The target was a bacterial DUF433 domain-containing protein: MTLIIVAESAPLQANEDGVILVGKTRVTLDTVVAVFHQGATAEEITYRYPSLNLADVYATIAFYLKHQSEVDAYLQKRRQQSQEIRKMNQGRFDPQGLRDRLLSRRTEQEVC

The starting binder was a nanobody, numbered sequentially along its chain: EVQLVESGGGLVQAGGSLRLSCVASGITLSGSLNAWYRQPPGNERDWVATILADLELYADSVKGRFTVSRDNAKNTLYLQMNSLEPEDTATYYCWDFLNDIWGQGTLVTVSS

Here is the predicted structure of the unmutated complex.
């Protein structure tokens, strides 16, 4: 039996909004990278998120480490989008919520 | 000034091939997540393919038939479409995630 070595794609998928998910699960690349930066091992990540396959977690971390600048830019934009959605939602209940969004802390509002 | 312009669409017989191009102006595609979407007549826009660094992701309906690529020197995103089927008939759009910019689309019609 001969070992055949082929290049394999990272076990990532995108949804309709461009959000990258891991291993055909709903766990985001964001989550895996964030928990990895907190010092968790791939085994600990898999334990916390049981839908993940351990090999997929290792492959995701390897992809991140190989492409840090691209992934960090992606994650930064994701945080911006999350903050914009939060501001929109904060403004839905309070006309004064616009003032809060501009000056300090959260409620829901529309931005685009 | 900032725009994405798709080209390469047209009428093709089933089983044929087309190569779509998306040229970016005013932004740089390298380092970003770029994607192709399509909107069939009378339907919602569907995700087709995504590229981020060396990662290429495909919707199940196009795996093995379509290839996304990017030429950073030409600032151009490509979609090679092979073995086209009538169900691939749609307006195809390119998208840049970091800048949240869409092209105007290029129509692909696949006849039997």
């Amino acid at each position: 039996m001969t070992l055949i070595i082929v290049a394999e794609s990272a076990p990532l998928q995108a949804n309709e909004d461009g959000v990258i998910l891991v291993g055909k699960t709903r766990v985001t690349l964001d989550t895996v990278v964030a928990v990895f930066h907190q010092g968790a091992t791939a085994e600990e990540i898999t334990y916390r998120y049981p839908s993940l396959n351990l090999a997929d977690v290792y492959a995701t971390i390897a992809f991140y480490l190989k492409h840090q600048s691209e992934v960090d830019a992606y994650l930064q934009k994701r945080r911006q989008q999350s903050q914009e959605i939060r501001k929109m939602n904060q403004g839905r209940f309070d006309p004064q919520g616009l003032r809060d969004r501009l000056l300090s802390r959260r409620t829901e509002q529309e931005v685009c | 000034e900032v725009q994405l312009v798709e080209s390469g669409g047209g009428l093709v017989q089933a089983g044929g091939s087309l190569r779509l191009s998306c040229v970016a102006s005013g932004i740089t595609l390298s380092g970003s997540l770029n994607a192709w979407y399509r909107q069939p007549p009378g339907n919602e826009r569907d995700w087709v393919a995504t590229i981020l660094a060396d990662l290429e992701l495909y919707a199940d309906s196009v795996k093995g038939r379509f290839t996304v690529s990017r030429d950073n020197a030409k600032n151009t995103l490509y979609l090679q479409m092979n073995s086209l089927e009538p169900e691939d008939t749609a307006t195809y759009y390119c998208w840049d995630f970091l800048n949240d910019i869409w092209g105007q689309g290029t129509l692909v019609t696949v006849s039997s």

All structures were predicted, and every binding outcome was inferred from them, not measured.

In round 1, the edit Leu57Gly greatly reduced predicted binding relative to the starting design, which remained the parent. Binder Leu57, in CDR2, had rested against a target strand at Leu12, Gln13 and Ala14, and the variant could not be placed reliably. Glycine removes that nonpolar cover and loosens the backbone, either of which may have contributed.

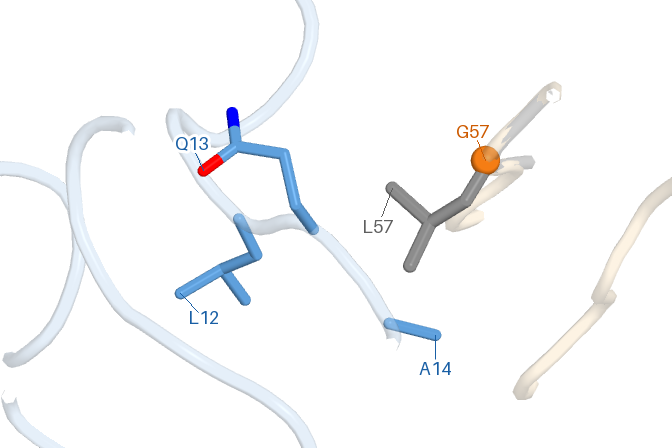
Leu57Gly overlaid on the parent's pose, with the old side chain in gray, the new residue in orange and target Leu12, Gln13 and Ala14 in blue. Each close-up shows one of several predicted models, with close polar atoms joined by dashes; the text goes by what most predictions agree on, which may be fewer bonds.

Round 2 combined Asp54Asn with Leu98Met and was far inferior by the score. In CDR2, Asp54 had formed a salt bridge with target Lys66 and both packed against and hydrogen-bonded to target His67. In CDR3, Leu98 had contacted target Ala73 and Lys77, with a backbone hydrogen bond to the latter. No dependable pose emerged. Loss of the negative charge was a plausible cause, but the edits were not separated.

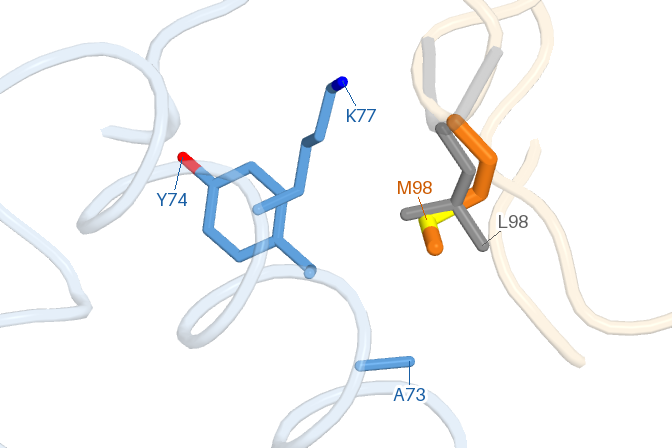
Leu98Met with target Ala73, Tyr74 and Lys77.

Leu33Tyr, in round 3, was predicted to be severely damaging. This CDR1 leucine had lain against target Ile20 and Tyr74, and with tyrosine the binding mode became uncertain. The larger, hydroxyl-bearing ring may have fitted this hydrophobic patch poorly.

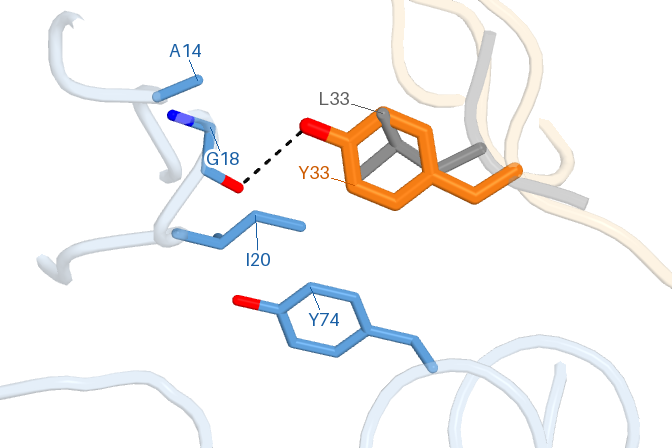
Leu33Tyr with target Ala14, Gly18, Ile20 and Tyr74.

In round 4, Phe97Glu and Leu98Trp together sharply reduced predicted binding. Phe97 of CDR3 had packed against target Tyr74, Lys77, Arg78 and Gln81. Although glutamate might have complemented the basic residues there, the variant had no convincing placement. The new charge, the bulky tryptophan or both could have been responsible.

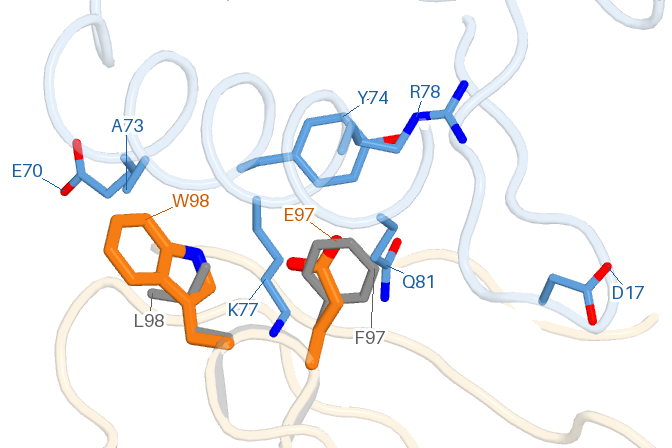
Phe97Glu and Leu98Trp overlaid on the parent's pose, with target residues including Ala73, Tyr74, Lys77, Arg78 and Gln81.

Round 5 introduced Leu33Ile, which was far inferior by the score. The leucine's packing against target Ile20 and Tyr74 gave way to an unresolved pose. Since isoleucine preserves size and hydrophobicity, the position appeared sensitive to side-chain shape.

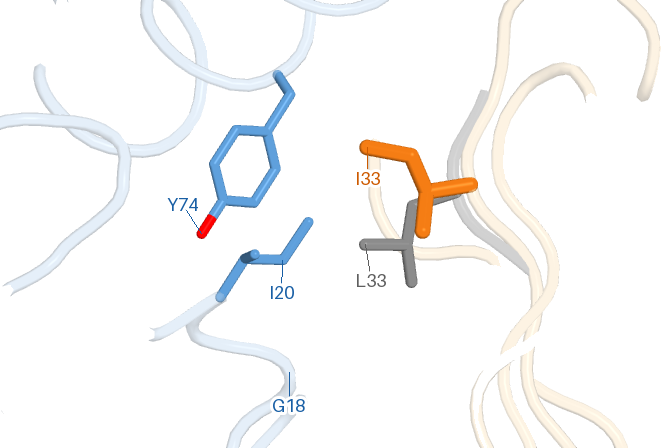
Leu33Ile overlaid on the parent's pose, with target Gly18, Ile20 and Tyr74.

Gly31Arg and Leu55Ile, paired in round 6, were predicted to be highly damaging. Gly31 of CDR1 had only grazed target Glu70 and Ala73, whereas Leu55 of CDR2 had made hydrophobic contact with target Leu12 and Phe63. The complex was no longer modelled with confidence, perhaps because arginine crowded the helix or isoleucine's branching disturbed the packing.

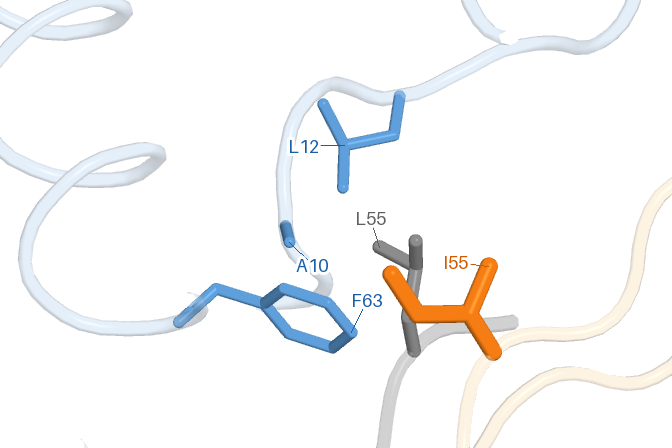
Leu55Ile with target Ala10, Leu12 and Phe63.

With Gly31Tyr and Leu57Phe in round 7, predicted binding was greatly reduced. The edits put aromatic rings at positions that had faced target Glu70 and Ala73 and the Leu12–Ala14 strand, respectively. No reliable pose remained to show whether either ring was too large.

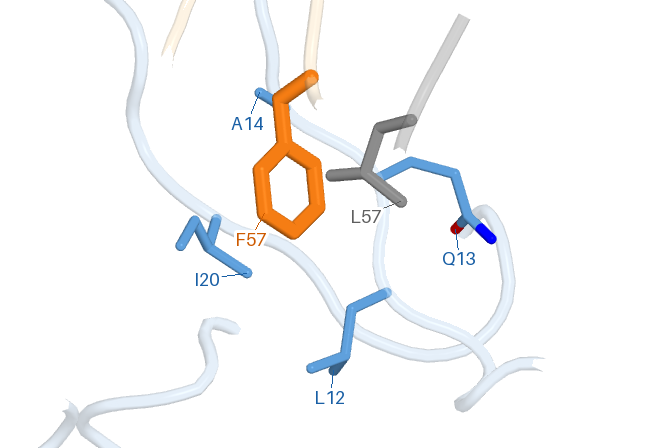
Leu57Phe with target Leu12, Gln13, Ala14 and Ile20.

In round 8, Phe97Gln improved predicted binding, and the variant became the parent. Gln97 kept the packing against target Tyr74 and Lys77 and added a hydrogen bond to the Tyr74 backbone. The ring's contacts with target Arg78 and Gln81 were lost, as was firm packing of binder Leu98 against target Ala73. The neutral amide's hydrogen bond may have outweighed these losses.

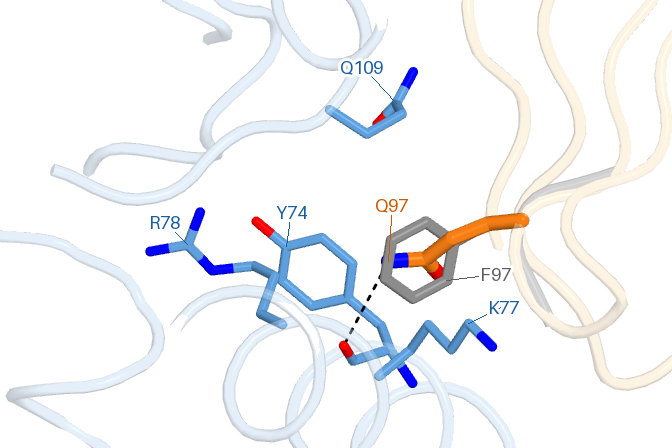
Phe97Gln, with the old binder overlaid on the new pose, and target Tyr74, Lys77, Arg78 and Gln109.

Round 9 paired Leu33Phe with Leu57Ile and was far inferior to the new parent by the score. In that parent, Leu33 met target Tyr74, and Leu57 met target Gln13, Ala14 and Ile20. Both replacements were nonpolar, yet the pose became uncertain, suggesting that hydrophobicity alone was insufficient for at least one of these sites.

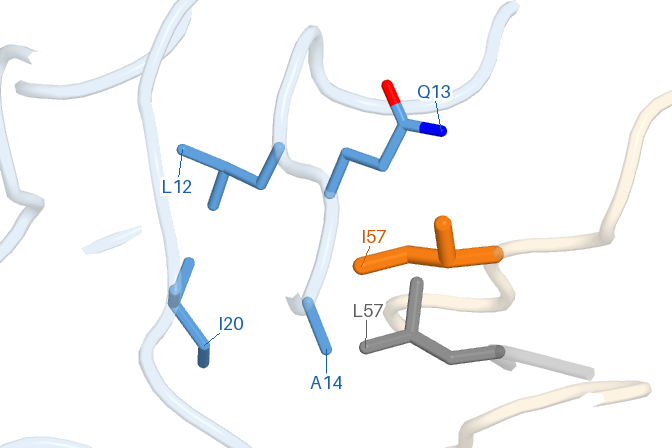
Leu57Ile with target Leu12, Gln13, Ala14 and Ile20.

In round 10, Ala35Gly with Asp54Gln was predicted to be strongly damaging. Binder position 35 made no consistent target contact before or after. Gln54 still lay against target His67 but lacked the hydrogen bond to it and the salt bridge to target Lys66. The binder shifted, bringing its Leu33 onto target Ile20 and its Tyr37 to target Glu16 and the Gly18 backbone. As in round 2, the lost charge was a likely factor, although the accompanying edit could not be excluded.

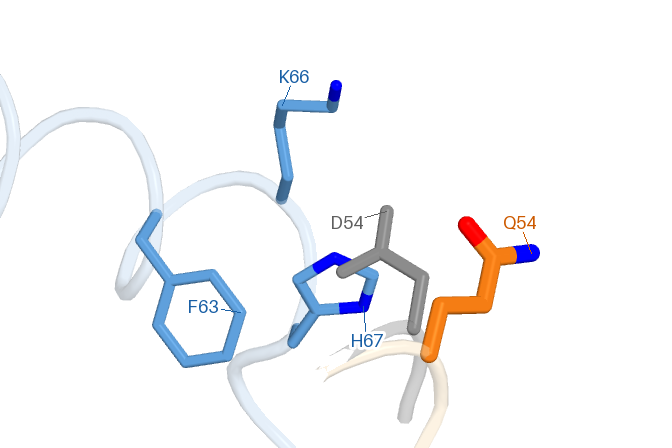
Asp54Gln with target Phe63, Lys66 and His67.

Leu98Asp, in round 11, reduced predicted binding by a wide margin. Leu98 had only brushed target Ala73 and Lys77 in the parent, yet the aspartate variant could not be positioned with confidence, despite the nearby lysine. Such light contacts did not explain the size of the effect.

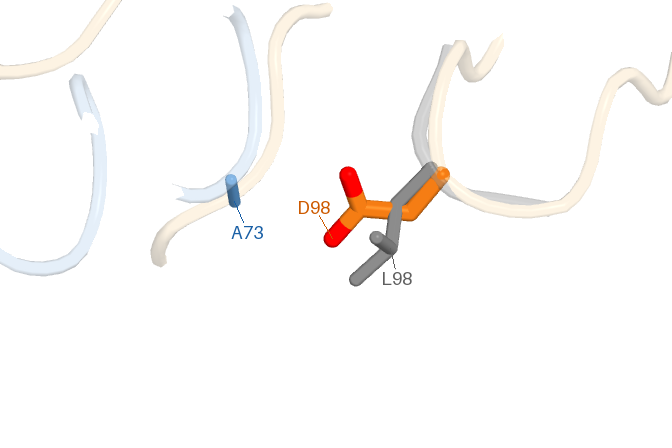
Leu98Asp overlaid on the parent's pose, with target Ala73.

The round 12 edit, Gly31Asn, was inferior by the score. Like glycine, asparagine made only marginal contact with target Glu70 and Ala73, while binder Ala53 gained packing against Glu70. These contacts did not account for the decline; the loop may have favored glycine's backbone freedom.

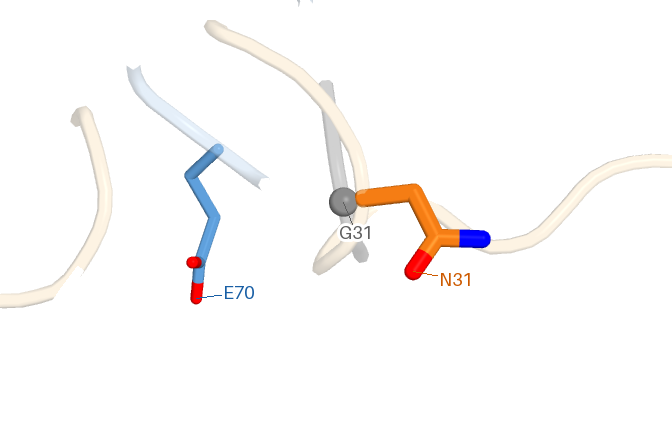
Gly31Asn with target Glu70.

In round 13, Trp95Leu was predicted to be severely damaging. Neither residue at this CDR3 position engaged the target consistently, but the pose moved. Binder Asp54 lost its salt bridge, and binder Gln97 lost its hydrogen bond and packing with target Tyr74. New contacts from binder Leu52 to target Phe63 and Tyr74, and from binder Leu98 to target Ala73, did not compensate. The tryptophan probably supported the binding loops indirectly.

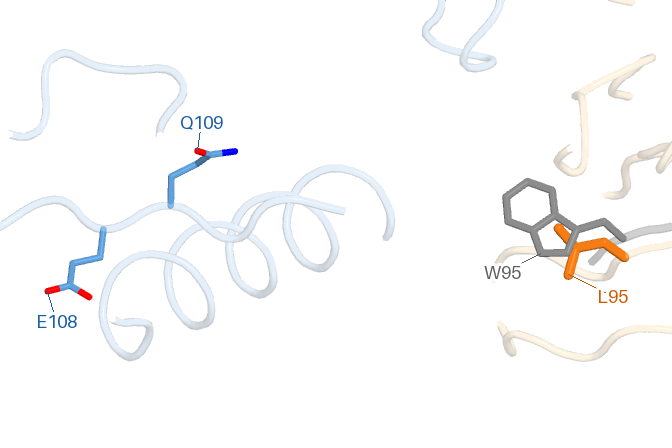
Trp95Leu with target Glu108 and Gln109.

Round 14 introduced Ala53Leu, and predicted binding was greatly reduced. The small CDR2 alanine had sat against target His67, while the leucine variant lacked a trustworthy pose. There may have been little room for more than a methyl group.

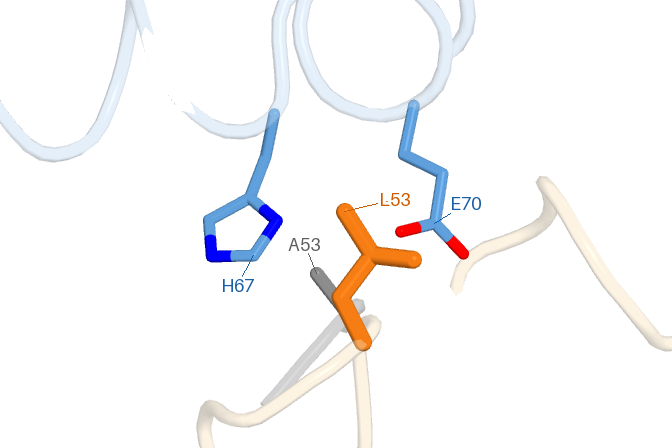
Ala53Leu overlaid on the parent's pose, with target His67 and Glu70.

Ser32Asn and Leu57Phe, in round 15, were together inferior by the score. Asn32 in CDR1 lost the serine's faint contact with target Glu70, while Phe57 retained target Gln13, Ala14 and Ile20 and also reached Leu12. Binder Trp47 and Ala53 gained packing against target Glu16 and Phe63, respectively, but binder Asp54 lost its hydrogen bond to target His67. Broader packing thus brought no net benefit, though neither edit could be blamed alone.

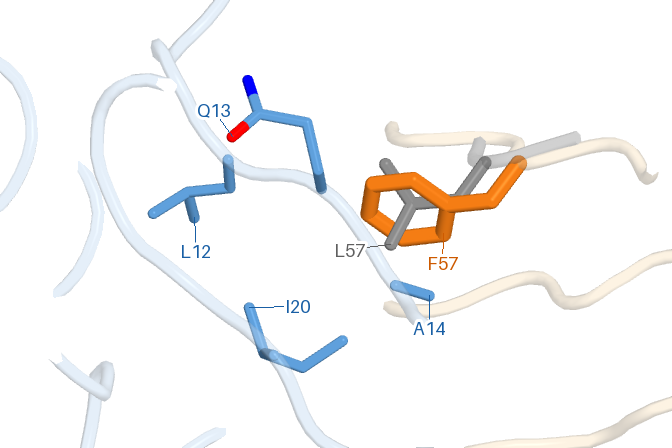
Leu57Phe with target Leu12, Gln13, Ala14 and Ile20.

In round 16, Ser30Gly with Glu56Thr was predicted to be advantageous, and both edits were kept. Position 30 in CDR1 still only skimmed target Glu70, and position 56 in CDR2 had no persistent contact in either form. Elsewhere, binder Ser32 gained packing against target Ala73, and binder Leu52 against target Tyr74. The loops may have settled more closely on the helix, an indirect effect that could not be assigned to either edit.

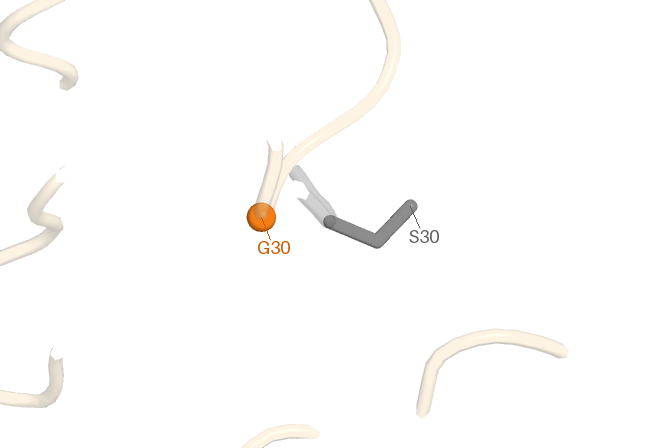
Ser30Gly, with no target residue near enough to be drawn.

The best design carried Ser30Gly, Glu56Thr and Phe97Gln, had a confidently predicted interface and was far superior to the start by the score: EVQLVESGGGLVQAGGSLRLSCVASGITLGGSLNAWYRQPPGNERDWVATILADLTLYADSVKGRFTVSRDNAKNTLYLQMNSLEPEDTATYYCWDQLNDIWGQGTLVTVSS

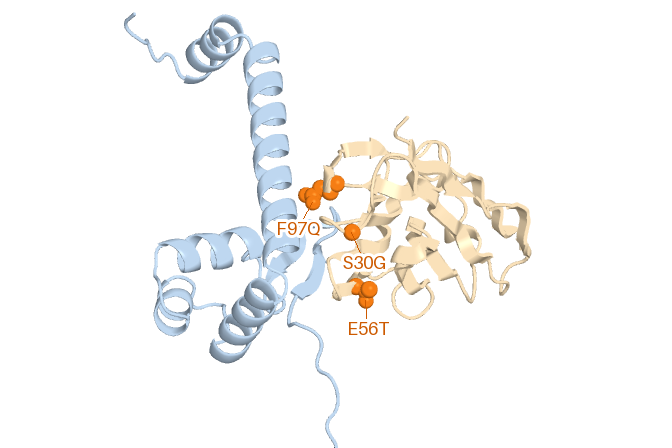
The final complex, with the target in pale blue, the binder in pale orange and side chains differing from the start as orange spheres.

Overall, the predictions favored closely fitted nonpolar side chains combined with specific polar contacts. Binder leucines supplied much of the packing: Leu33 against target Tyr74, Leu52 against Glu70 and Tyr74, Leu55 against Leu12 and Phe63, and Leu57 against Gln13, Ala14 and Ile20. Framework Trp47 covered target Ala14, Asp17 and Gly18. The favored polar residues were aspartate at binder position 54, facing target Lys66 and His67, and glutamine at 97, bonded to the target Tyr74 backbone. Binder Ser32 also hydrogen-bonded to that backbone, and binder Leu98 made a backbone hydrogen bond with target Lys77.

Within the binder, the predictions further favored keeping Gly31 and Ala53 small, retaining Trp95 and pairing Gly30 with Thr56. They argued against reshaping Leu33, removing the Leu57 side chain or placing aspartate at 98 and, from combined edits only, against neutralizing Asp54.